Engineer: A proline flanked by tyrosine and leucine sits in a loop beside a strand of our target, pyruvate ferredoxin oxidoreductase from Gammaproteobacteria. The binder is a 64-residue minibinder.

The target sequence is: MSASERQLRLSGSGGQCLQLGAKVLADALALEGLYVAQSQAYEPTSRGGLSRSDLVACDGAVDYPLVTRLDYLMILDQVAAEVSRDLVHAGTVVLLDSEQVTSPPATAAAIYSLGFTEAARRVGNVRTANMVALGSLVEISHICAHETLENALARCLPARLLEVNLEAVREGRRMASGVVATPAKAIAER

The starting binder is: MKELEFAFPPLDDKKVSITFYFPDGSYLKLENNRRQARVRIYAEEEYLEALFEMAQKLVEILRR

How do they meet?

Analyst: That proline is target P65. The binder's second strand pairs with the target's strand through backbone hydrogen bonds to V36, Q38 and Q40. Binder I18, F20 and L58 gather around P65, while binder I61 rests against target Y64. Every structure and outcome here is computed, and none is measured.

Engineer: What is the predicted binding consequence of S17H?

Analyst: None. Binder S17, on the pairing strand, hydrogen-bonds to target Q40 through its backbone and makes a second bond to it. Histidine keeps the backbone link, gives up the other, lies against Q40 and Y42, and hydrogen-bonds to Y42. The exchange seems even, so the parent sequence, our best so far, stays.

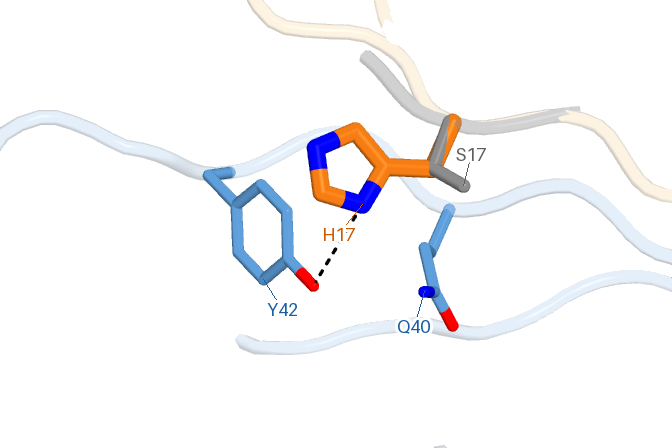
Binder swap S17H beside target Q40 and Y42, with the old side chain gray, the new one orange and target residues blue. Dashes in these pictures mark polar contacts in a single prediction; the text goes by what most predictions agree on, which may be fewer bonds.

Engineer: Do you expect L62H to improve, impair or maintain binding?

Analyst: It likely impairs it. Binder L62, on the helix, only grazes target L66, yet the mutant cannot be placed reliably on the target. A polar ring may suit this greasy spot poorly, or disturb the binder's own packing. Leucine stays.

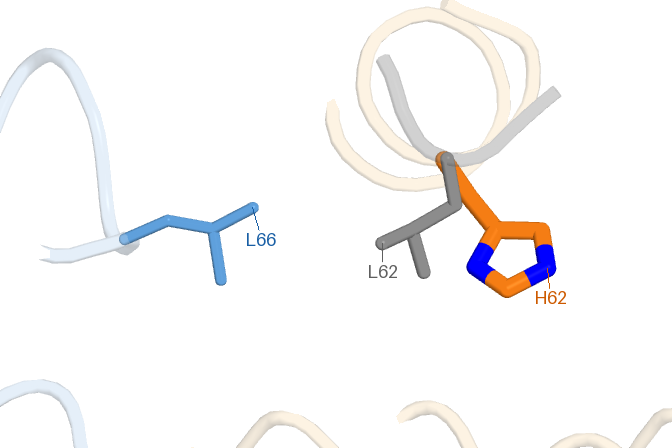
Binder swap L62H near target L66.

Engineer: Characterise the modelled outcome of M54W.

Analyst: Essentially unchanged binding. Binder M54, also on the helix, just brushes target V62, and tryptophan does no more. The extra bulk finds no new surface, and we keep methionine.

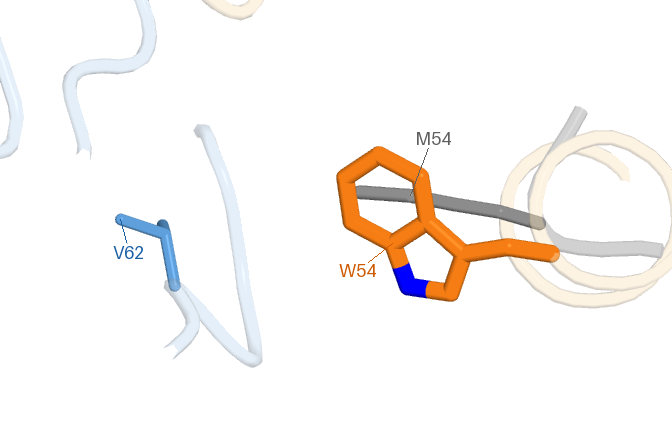
Binder swap M54W near target V62.

Engineer: Is T19H predicted to improve on the parent sequence?

Analyst: No, it is a step backward. Binder T19 pairs backbones with target Q38, and with histidine no dependable binding arrangement emerges. Threonine's branched side chain favors strands, so it may help hold this backbone in shape. It stays.

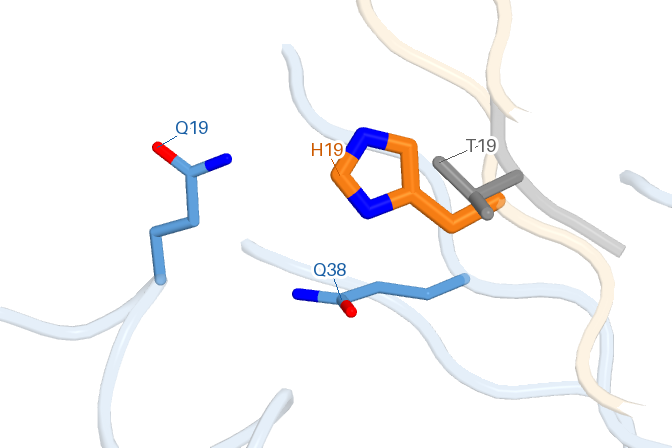
Binder swap T19H with target Q19 and Q38.

Engineer: Can I order K15I without expecting to lose binding?

Analyst: Yes, predicted binding improves greatly. Binder K15, in the loop before the pairing strand, skims target Q40, A41 and Y42, and isoleucine skims only Q40. The gain appears next door: binder V16 now pairs backbones with Q40 and nestles against Q40 and Y42, although binder S17 loses its extra bond to Q40. Isoleucine may help the strand pair further along the target. This mutant becomes the parent sequence.

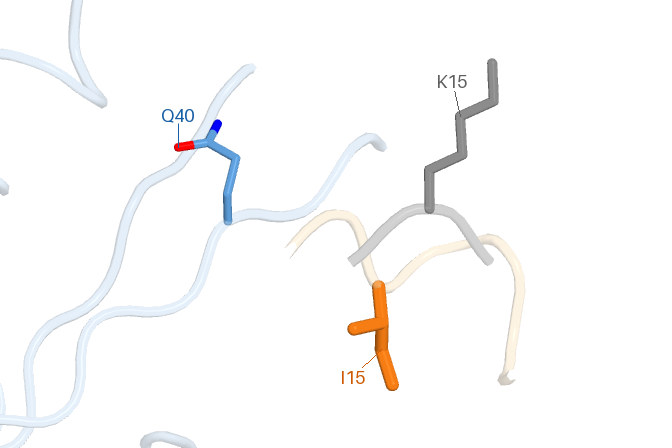
Binder swap K15I near target Q40, with the old binder laid onto the new pose.

Engineer: In what direction, if any, would Y21Q move predicted binding?

Analyst: Sharply downward. Binder Y21, on the pairing strand, covers target K23, A26 and V36, pairs backbones with V36 and hydrogen-bonds to Q38. The glutamine mutant has no trustworthy placement. Glutamine can form hydrogen bonds, but probably cannot replace a broad ring spanning the target's helix and strand. Tyrosine stays.

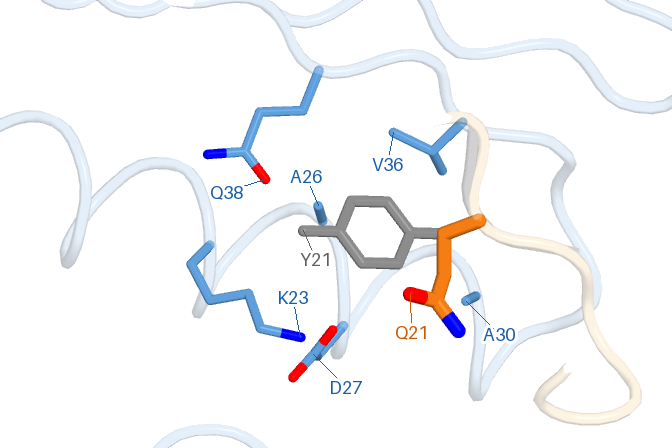
Binder swap Y21Q with target K23, A26, D27, A30, V36 and Q38.

Engineer: Give me a verdict on the computed effect of V16N on binding.

Analyst: Neutral. Binder V16 lies against target Q40, A41 and Y42. Asparagine keeps the backbone link to Q40 and the contact with Y42, and adds a hydrogen bond to Y42's backbone. It gives up packing with Q40 and A41, while binder I18 leaves target S39 and binder L62 leaves target L66. Gains and losses apparently cancel, and valine stays.

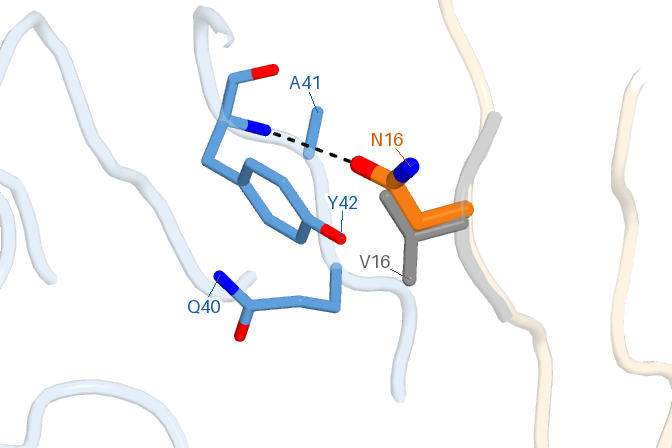
Binder swap V16N with target Q40, A41 and Y42.

Engineer: Would you estimate that V16I improves, impairs or maintains binding?

Analyst: It likely maintains it. Isoleucine reproduces valine's backbone bond to target Q40 and its contacts with Q40, A41 and Y42. The added carbon reaches nothing new, so the parent sequence stands.

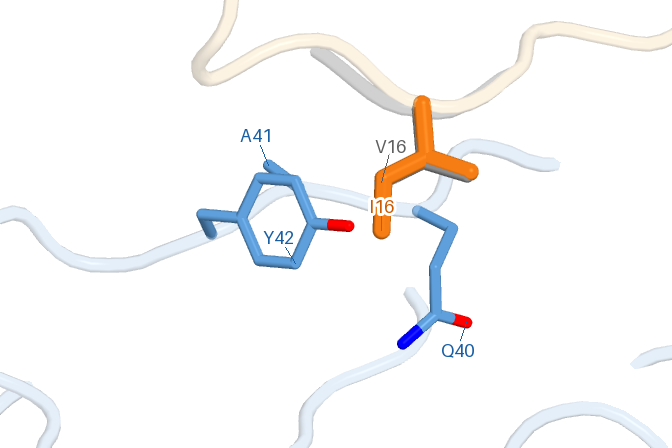
Binder swap V16I with target Q40, A41 and Y42.

Engineer: How would you characterise the prediction for F20E?

Analyst: Severely impaired binding. Binder F20 extends from the pairing strand onto target A37, V62 and P65, and with glutamate the complex cannot be modelled with confidence. Trading a ring for a charge among these nonpolar residues probably costs both packing and the energy of shedding water. We drop this swap.

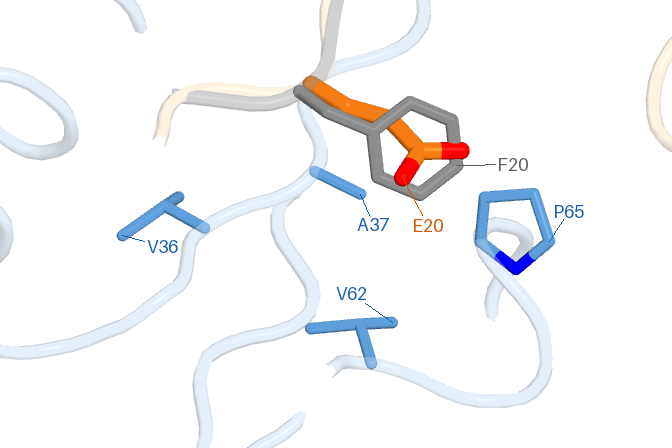
Binder swap F20E with target V36, A37, V62 and P65.

Engineer: Would F8M be a predicted improvement on the parent sequence?

Analyst: Yes, an improvement. Binder position 8 is on the first strand, and neither phenylalanine nor methionine makes lasting contact with the target. The contacts don't explain the gain, though an effect on the binder's own fold is possible. M8 joins the parent sequence.

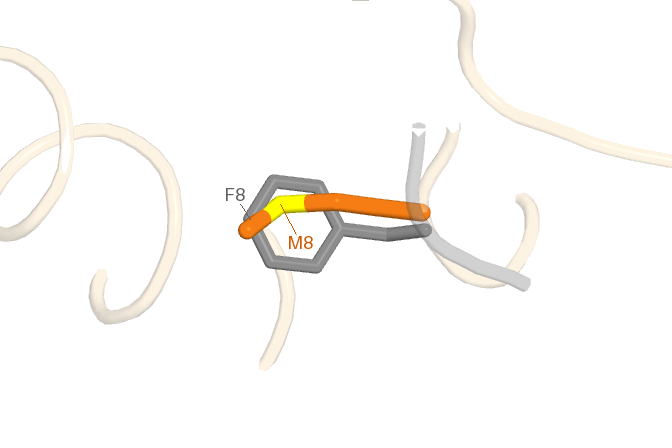
Binder swap F8M, with no target residue close enough to draw.

Engineer: Could I order S17G+F20Y+Y21F and expect to keep binding?

Analyst: No, predicted binding drops. All three lie on the pairing strand. Binder G17 retains the backbone link to target Q40. Binder Y20 keeps phenylalanine's contacts and adds a hydrogen bond to the backbone of target V62. Binder F21 still meets target A26 and pairs with V36, but loses the packing against V36 and the hydrogen bond to Q38. The missing hydroxyl or glycine's flexibility could be responsible, but this mutant cannot separate the swaps. None is kept.

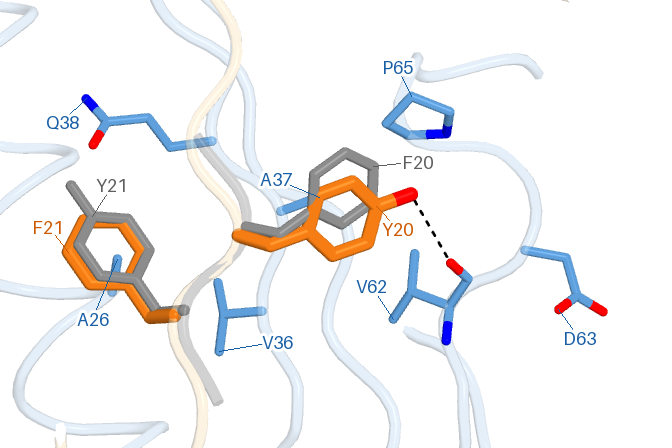
Binder swaps Y21F and F20Y with target A26, V36, A37, Q38, V62, D63 and P65.

Engineer: Which way, if any, does I15Y shift modelled binding?

Analyst: It stays about level. Where binder I15 grazes target Q40, tyrosine reaches across to target L66, but binder V16 loses contact with target A41. The loop evidently has room for a ring without profiting from it. Isoleucine stays.

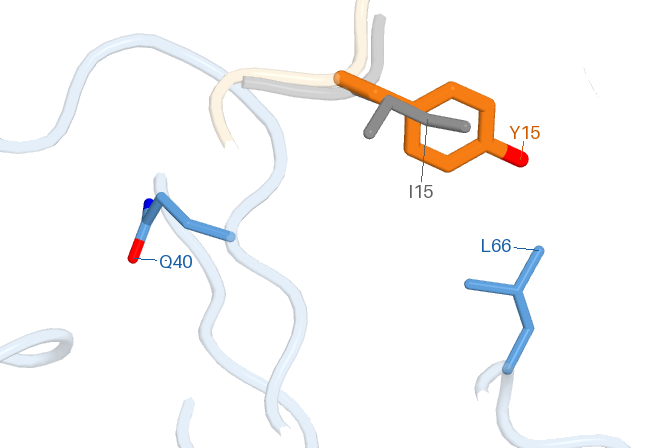
Binder swap I15Y with target Q40 and L66.

Engineer: Briefly, what is the predicted binding consequence of V16E+F20Y+R40T?

Analyst: A large improvement. Binder E16 preserves valine's backbone bond and its contacts with target Q40, A41 and Y42. Binder Y20 sits on target A37, V62 and P65, again bonding to V62's backbone. Binder position 40, on the fourth strand, has no stable target contact before or after. Elsewhere, binder N32 gains a hydrogen bond to target Y42 involving backbone.

A ring that fills the nonpolar patch and satisfies a backbone group is chemically attractive. Still, F20Y was also in the earlier triple mutant that fared worse, and no swap here is isolated. All three enter the parent sequence.

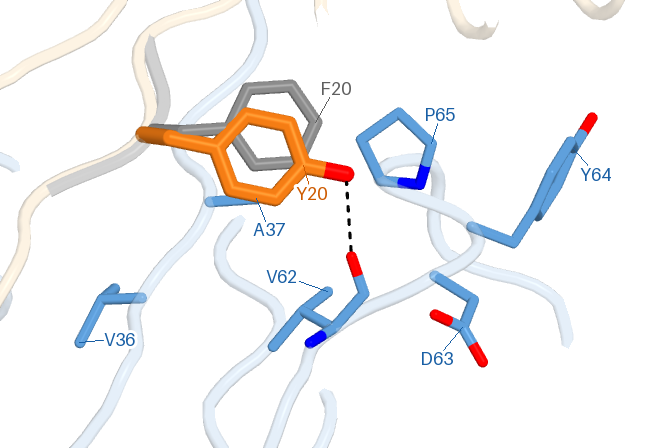
Binder swap F20Y with target V36, A37, V62, D63, Y64 and P65.

Engineer: What is your estimate for I15K+E16S+A43G: improved, impaired or maintained binding?

Analyst: Likely impaired, and heavily. Binder K15 goes from isoleucine's glancing contacts to touching and pairing backbones with target Y42, while binder K14 loses that pairing. Binder S16 retains only target A41, surrendering the backbone link to Q40. Position 43, on the binder's fourth strand, makes no steady contact either way. Binder S17 regains its extra bond to Q40, but binder N32 lets go of Y42 and binder L62 of target Y64.

The pairing seems to slip at this end. That fits the earlier benefit of replacing K15, though serine or glycine may contribute. The parent sequence stands.

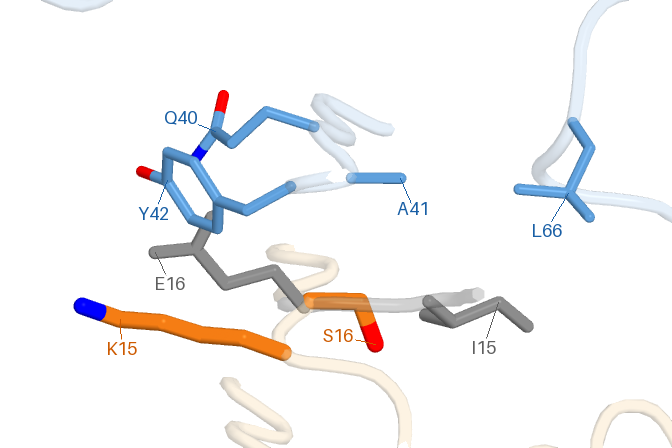
Binder swaps E16S and I15K with target Q40, A41, Y42 and L66.

Engineer: Characterise the computed binding outcome of E16K.

Analyst: About unchanged. Lysine keeps glutamate's backbone bond to target Q40 and its contacts with Q40, A41 and Y42. Binder I15 settles against target L66 and binder S17 adds a bond to Q40, without a clear benefit. Since reversing the charge makes little difference, charge is probably not what matters here. E16 stays.

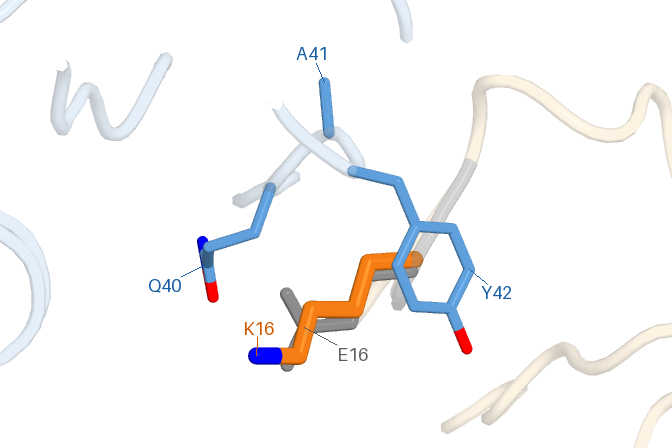
Binder swap E16K with target Q40, A41 and Y42.

Engineer: Does I61L come out ahead of the parent sequence in the predictions?

Analyst: No, they are roughly equal. Binder I61, on the helix, leans on target Y64, and leucine does the same. Either shape seems to suit that ring, and isoleucine stays.

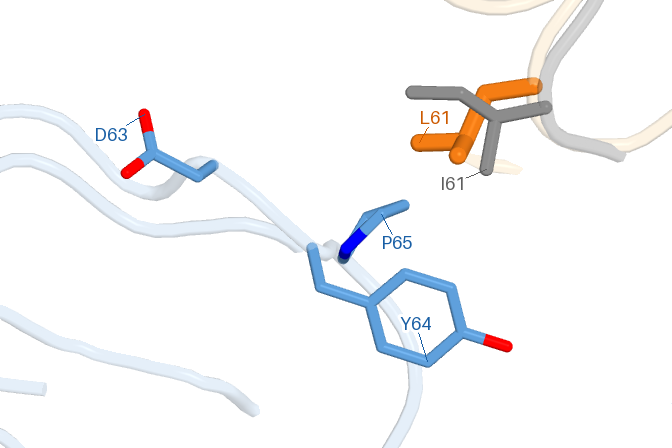
Binder swap I61L with target D63, Y64 and P65.

Engineer: Which design is best overall?

Analyst: The one carrying F8M+K15I+V16E+F20Y+R40T. It is predicted to bind far better than the start, with a confidently modelled interface.

Its sequence is: MKELEFAMPPLDDKIESITYYFPDGSYLKLENNRRQARVTIYAEEEYLEALFEMAQKLVEILRR

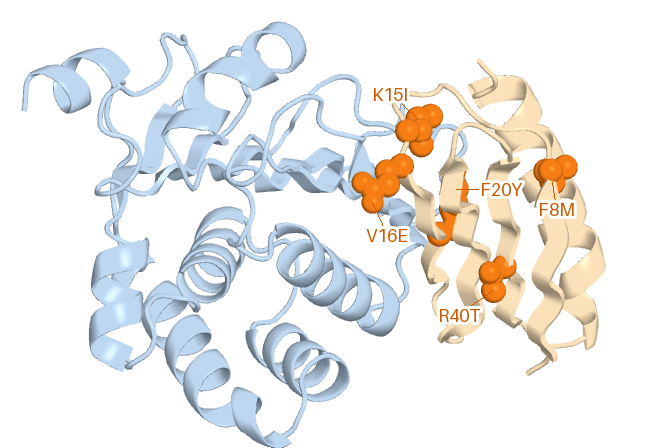
The final complex, with the target pale blue, the binder pale orange and side chains that differ from the start as orange spheres.

Engineer: What does this target want from a binder?

Analyst: The predictions favor a strand paired along target V36, Q38 and Q40, extended by binder K14's backbone bond to Y42. They favor aromatic rings at binder positions 20 and 21: one on target A37, V62 and P65, the other a tyrosine over A26 and V36 that bonds to Q38. Nonpolar binder I18, L58, I61 and L62 cover the target's Y64 to L66 loop, while binder F22 and P23 meet target Y35.

On the binder, isoleucine or tyrosine suits position 15, threonine suits 19, and methionine helps at 8 for unclear reasons. Position 16 accepts varied side chains in mutants that keep its backbone paired with target Q40. The predictions argue against lysine at 15, histidine at 19 or 62, and above all against replacing the ring at 20 with glutamate or the ring at 21 with glutamine.